Scientist: Our target is ArsD, the arsenical resistance operon trans-acting repressor from Eubacterium. Where does our 84-residue minibinder sit on it?

Target sequence: MHHIEIFDPDIQCYAGECEPMGNKEYMRITTMVENLKIAGKDIIRYNPMQEPSLYKEMPEIQQLMDEKGIAALPAVMLDGKIVKSGEYPSNKELLDWSGLSQEELVKTIMQKKMSNCKCGNDLDCCC

Starting binder: SPIARRDARIGEAKYREVLRIVRAGSPTAKEEIRRVLEDLLRLVEGRVAKFMVRVMIELLEEGQLDLMVEFFREFLEIARRAAQ

This is the structural model for those sequences.
């Protein structure tokens, strides 16, 4: 089982500006990471505003940022090695690193959604 | 069951429509697919079918187009078995 670490870029909301790089990509990666966690995969995201010392103290990240500046992020580490820099990984890359097919992930999502159904007042208890 | 058979036929037609939109690569593809899925939600009668279509709409809104298409394919396999 691989250990996947995603180092997010600085995402600031100043004066109504949010999501500085690829808002749609940020949404996609956020939900994909949650889907992979549902599938029991070891995947973690870091935020430079909440974990600034991690960004400064990790040699691989520090070197990337020294070379590329803010363009180094987002960065992905796989088992402690940089495998992507400057853009979020694709869903295919995340599946490949996780050892999952898209079909396997979808079946897991389907099973989890069905098992977590909360019955309501009417006949839609399968939510 | 007659409901499952009907829902499977409607689902198959809508799935082909989604695939055509994806292949076309239009900049409005997300909006076009959302309309297809909303029509599908309105047209299917089975409770499980409606739930599955709601999940497809969620995946689409979350930017998970490829996952939504695969989920739709799995939904059709389930619907076909239920139709037998």
């Amino acid at each position: 089982m691989h250990h996947i670490e995603i180092f997010d870029p600085d995402i600031q909301c100043y004066a109504g500006e949010c999501e500085p790089m690829g808002n749609k990509e940020y949404m996609r990666i956020t939900t994909m990471v949650e889907n992979l966690k549902i599938a029991g995969k070891d995947i973690i995201r870091y935020n430079p505003m909440q974990e600034p010392s991690l960004y400064k103290e990790m040699p691989e990240i520090q070197q990337l940022m020294d070379e590329k500046g803010i363009a180094a992020l987002p960065a992905v580490m796989l088992d402690g090695k940089i495998v992507k820099s400057g853009e979020y990984p694709s869903n295919k890359e995340l599946l490949d690193w996780s050892g999952l097919s898209q079909e396997e992930l979808v079946k897991t999502i389907m099973q989890k959604k069905m098992s977590n159904c909360k019955c309501g007042n009417d006949l839609d208890c399968c939510c | 069951s007659p409901i499952a058979r009907r829902d499977a036929r409607i689902g198959e037609a809508k799935y082909r429509e989604v695939l055509r939109i994806v292949r076309a690569g239009s900049p409005t593809a997300k909006e076009e697919i959302r309309r297809v899925l909303e029509d599908l939600l309105r047209l299917v009668e089975g409770r499980v079918a409606k739930f599955m279509v709601r999940v497809m709409i969620e995946l689409l809104e979350e930017g998970q187009l490829d996952l939504m298409v695969e989920f739709f394919r799995e939904f059709l396999e389930i619907a076909r078995r239920a139709a037998q």

Colleague: Its third and fourth helices lie against a mostly helical site, where the target's nonpolar V106, M110 and M114 are bordered by polar and charged residues. All structures and outcomes here are computed predictions, and real binding may differ.

Scientist: Binder E70, in helix 4, touches target Q102, V106 and the similarly charged E103. What does E70L do?

Colleague: It is predicted to be damaging. Leucine touches only Q102, and hydrogen bonds from binder Q64 and D66 to target T31 and Q102 disappear. Glutamate's packing may outweigh its charge repulsion.

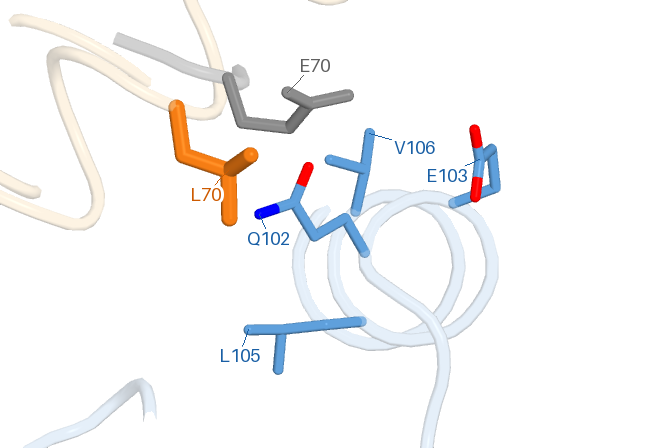
E70L near target Q102, E103, L105 and V106, with the old side chain gray, the new orange and target residues blue. In every panel, a dashed line is a polar contact in that particular model; a bond that most other predictions lack is treated as absent in the text.

Scientist: In the same helix, D66's backbone hydrogen-bonds to target Q102, and I78 rests against target M110. What about D66A with I78V?

Colleague: The pair is predicted to be severely damaging, leaving no reliable binding arrangement. Both side chains shrink, but their effects cannot be separated.

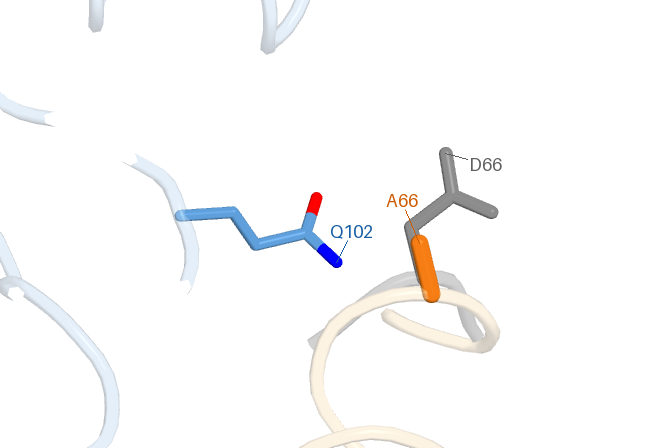
D66A beside target Q102.

Scientist: Binder F71, also in helix 4, lies against target V106 and M110. And F71Y?

Colleague: The prediction is that it is damaging. Tyrosine keeps both contacts, although binder E74 loses V106. The added hydroxyl may suit this nonpolar patch poorly.

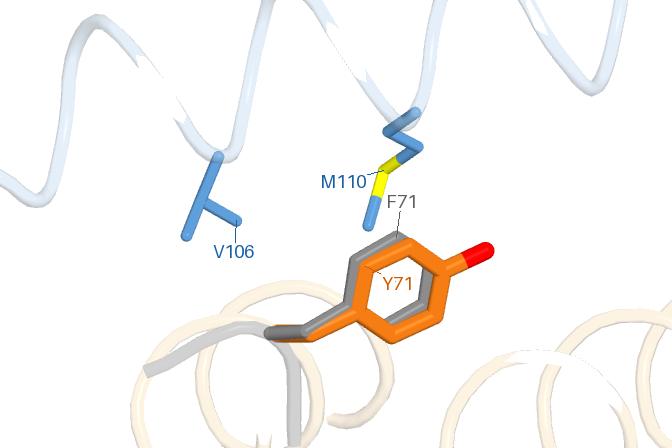
F71Y beside target V106 and M110.

Scientist: Suppose E70N replaces the glutamate that meets target Q102, E103 and V106?

Colleague: That is predicted to be damaging. Asparagine hydrogen-bonds to Q102, but binder D66 no longer does. The shorter side chain also loses E103 and V106, perhaps for lack of reach.

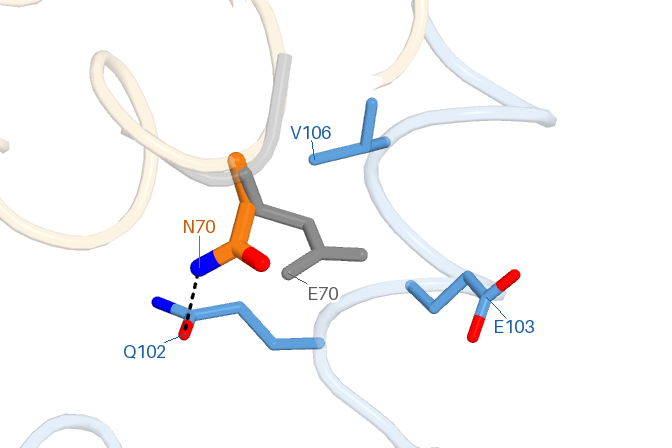
E70N with target Q102, E103 and V106.

Scientist: Binder E62 in helix 3 touches target T31, while Q64 in the following loop hydrogen-bonds to target T31, N91 and the R28 backbone. How do E62Y and Q64M fare together?

Colleague: They are predicted to be very damaging, and the binder's placement becomes uncertain. Methionine cannot reproduce glutamine's hydrogen bonds, a plausible cause, though the tyrosine may contribute.

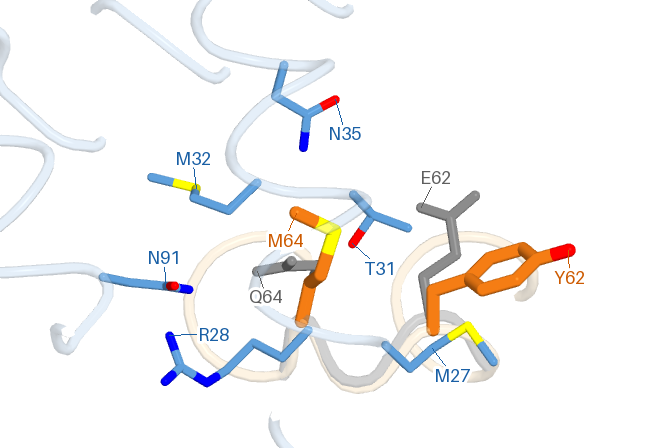
Q64M and E62Y laid onto the earlier design's pose, near target M27, R28, T31 and N91.

Scientist: Another candidate combines L67T and F71L in helix 4. L67 contacts target Q102 and L105, and F71 covers target V106 and M110.

Colleague: This is predicted to be tolerated, with no clear gain, so it is not kept. Threonine hydrogen-bonds to Q102 and leucine retains V106 and M110, suggesting that position 71 need not be aromatic. Elsewhere, gained and lost contacts may balance.

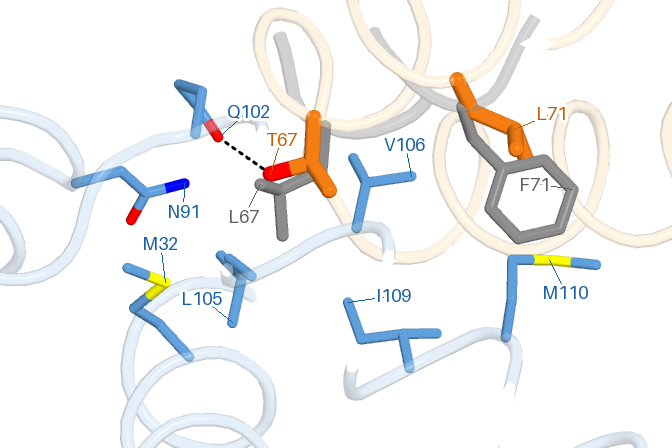
L67T and F71L with target residues including Q102, L105, V106 and M110.

Scientist: What of D66H alone, where the binder's backbone bonds to target Q102?

Colleague: It is predicted to be highly damaging, with no dependable docking. A backbone bond does not explain this sensitivity. Aspartate may stabilize the start of helix 4, which would also fit the candidate containing alanine.

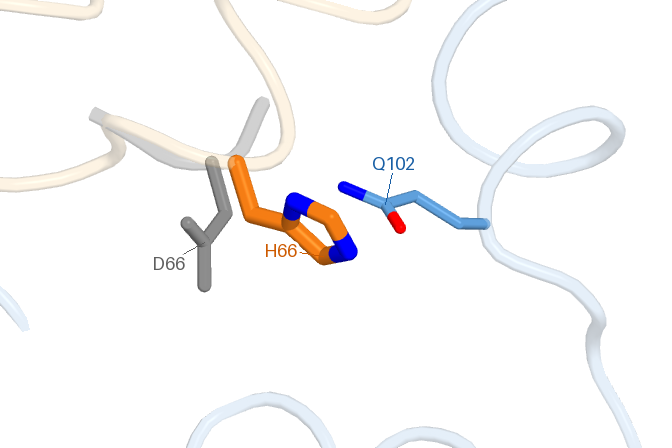
D66H next to target Q102.

Scientist: Binder F51 in helix 3 meets target K113, M114 and C117. What if F51Y accompanies E70Y, at the position touching target Q102, E103 and V106?

Colleague: Together they are predicted to be severely damaging. No trustworthy complex emerges, and neither tyrosine can be blamed individually.

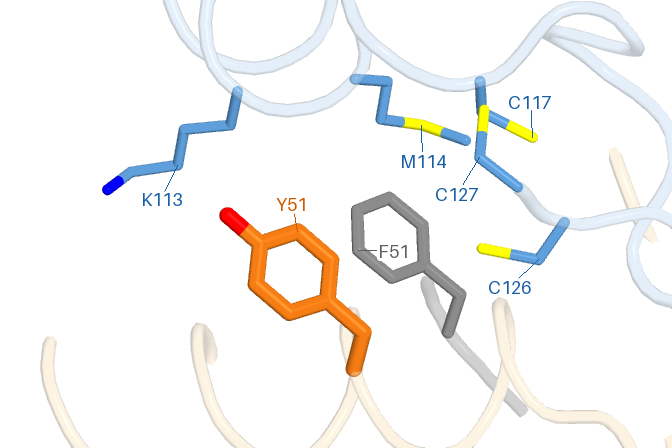
F51Y among target K113, M114, C117, C126 and C127.

Scientist: And E70R, reversing the binder's charge beside target E103?

Colleague: This substitution is predicted to be very damaging, leaving the binder without a convincing position. Since every replacement tried there fares worse, glutamate's fit may matter more than simple charge pairing.

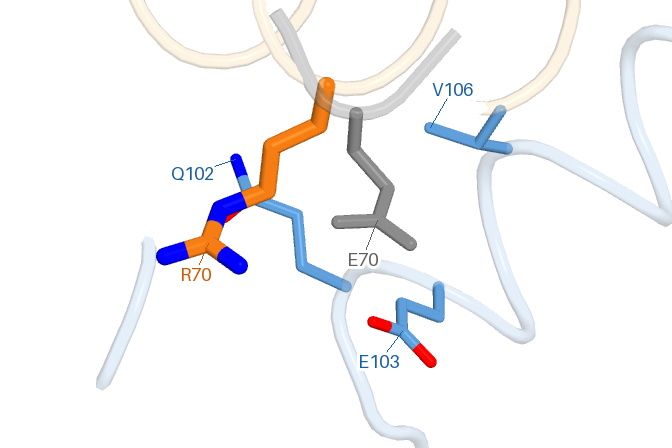
E70R near target Q102, E103 and V106.

Scientist: Binder K30, in helix 2, has no consistent target contact. What happens with K30D?

Colleague: It is predicted to be advantageous and becomes the best design so far. Aspartate forms a salt bridge with target K24, plausibly replacing repulsion with attraction, although binder E74 loses target V106.

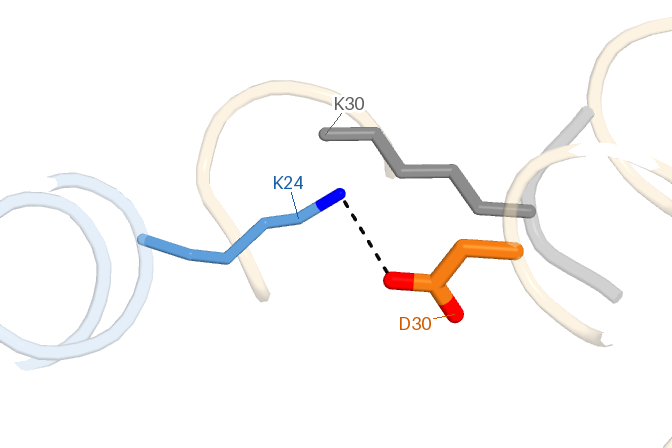
K30D beside target K24.

Scientist: Building on that, consider E61D in helix 3 with F75Y in helix 4. E61 only grazes target K24 and M27, as F75 does target M110.

Colleague: The combination is predicted to be advantageous, and both substitutions carry forward. D61 and Y75 remain marginal against M27 and M110, while binder E74 regains target V106. These contacts leave the gain largely unexplained.

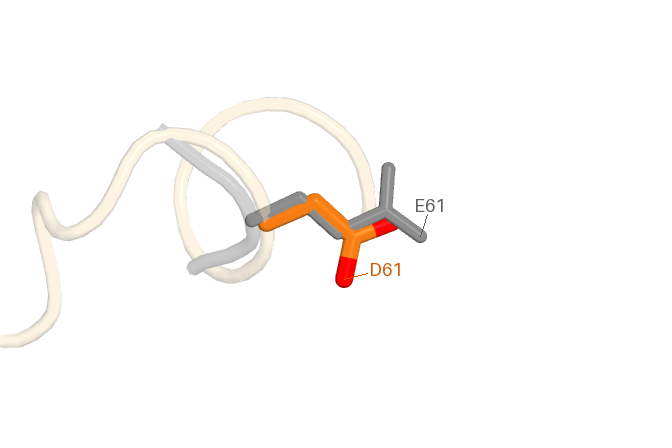
E61D, with no target residue close enough to draw.

Scientist: Binder D30 now pairs with target K24. Does D30E change anything?

Colleague: It is predicted to be tolerated, with little difference, so D30 stays. The salt bridge persists and binder V48 gains contact with target C127. Charge seems more important than length here.

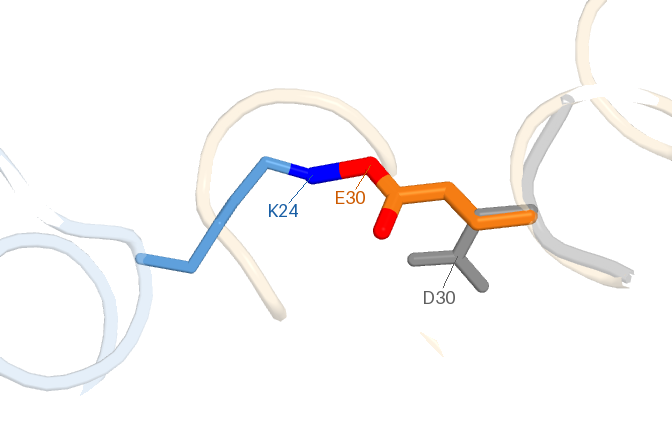
D30E beside target K24.

Scientist: Binder E74 in helix 4 touches target V106, K107 and M110, close to the target's negative E103. How about E74Q?

Colleague: Predicted to be advantageous, it joins the best design so far. Glutamine keeps V106 and K107 and hydrogen-bonds to the backbone of E103 and K107. Binder D66 gains a bond to target N91, while binder I78 loosens from M110. Exchanging a repelling charge for a similarly sized hydrogen-bond donor probably helps.

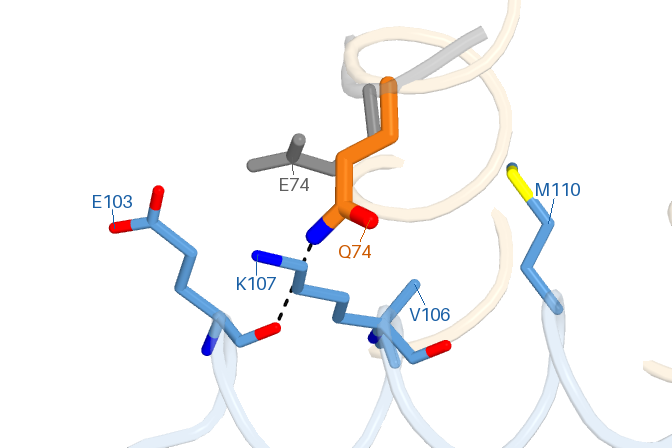
E74Q with target E103, V106, K107 and M110.

Scientist: Binder R47 in helix 3 brushes target D124, and loop residue G63 scarcely reaches target K24 and R28. What do R47W and G63W do?

Colleague: They are predicted to be tolerated, about level, and are not retained. W47 lies against target D124 and C125, and W63 against target K24, M27 and R28. Losing the K24 salt bridge and binder E62's backbone bond to R28 may offset that packing.

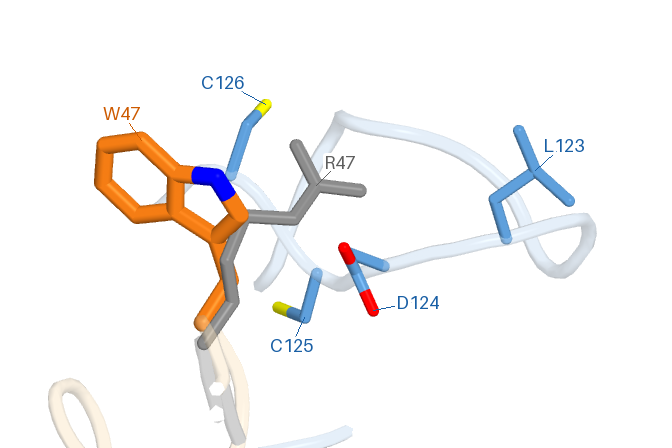
R47W near target L123, D124, C125 and C126.

Scientist: With binder I78 now just skimming target M110, what about I78L?

Colleague: That is predicted to be tolerated, essentially unchanged, so isoleucine remains. Leucine makes equally slight contact, presumably leaving little to distinguish them.

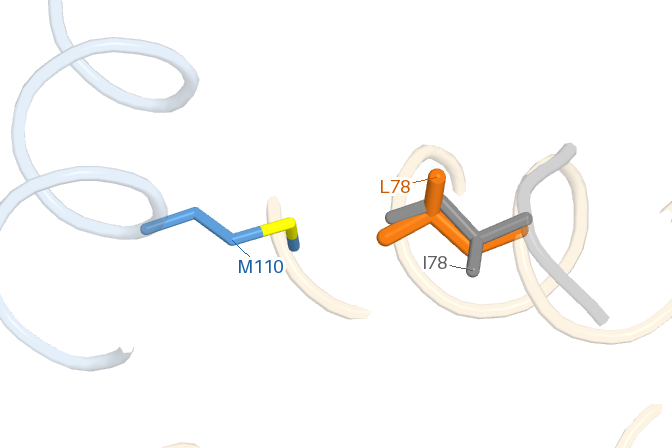
I78L near target M110.

Scientist: In helix 3, V55 touches target K113, while E62 touches target T31 and shares a backbone bond with target R28. What follows from V55Y plus E62I?

Colleague: This candidate is predicted to be strongly damaging. Y55 meets target I109 and K113, and I62 target M27 and T31, but the R28 bond goes. So do binder E58's salt bridge to K113, F51's contact with target M114 and D66's bond to target N91. Added bulk may displace neighbors, though neither substitution is isolated.

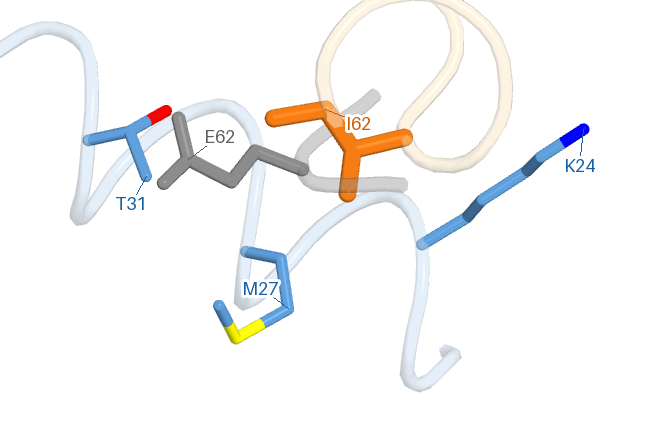
E62I with target K24, M27 and T31.

Scientist: Binder Q74 bonds to the target backbone at E103 and K107. And Q74F?

Colleague: It is predicted to be very damaging. Phenylalanine contacts target V106, K107 and M110 but cannot make those bonds, a likely cause. Binder F51, M52 and L67 also lose contacts, and binder E77 approaches the like-charged E103.

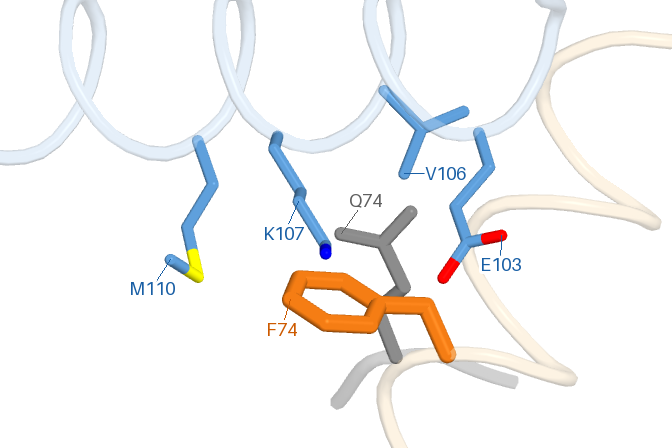
Q74F beside target E103, V106, K107 and M110.

Scientist: Which design is best overall?

Colleague: The one carrying K30D, E61D, E74Q and F75Y, which ranks far above the start and has a confidently predicted interface.

Its sequence: SPIARRDARIGEAKYREVLRIVRAGSPTADEEIRRVLEDLLRLVEGRVAKFMVRVMIELLDEGQLDLMVEFFRQYLEIARRAAQ

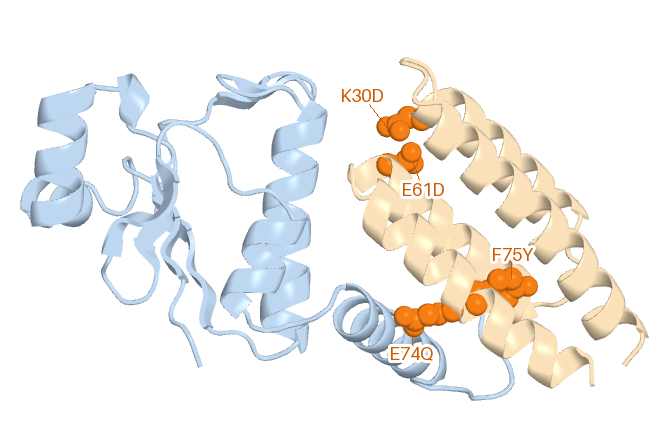
The final complex, with the target pale blue, the binder pale orange and side chains differing from the start as orange spheres.

Scientist: So what does this target want from a binder?

Colleague: The predictions favor a nonpolar center, with binder F51, M52, V55, L67 and F71 covering the target helix around V106, M110 and M114. Around it, they favor an acidic residue at binder position 30 for target K24, and glutamine at 74 for the target backbone. The best design also has hydrogen bonds from its Q64 and D66, and salt bridges from its E58 and R73 to target K113 and E103. Binder D61 and Y75 are supported only as a pair.

They disfavor replacing binder E70, despite its acidic neighbor, and placing histidine at 66, tyrosine at 71 or phenylalanine at 74. Extra packing that costs hydrogen bonds or salt bridges brings no predicted gain in these candidates.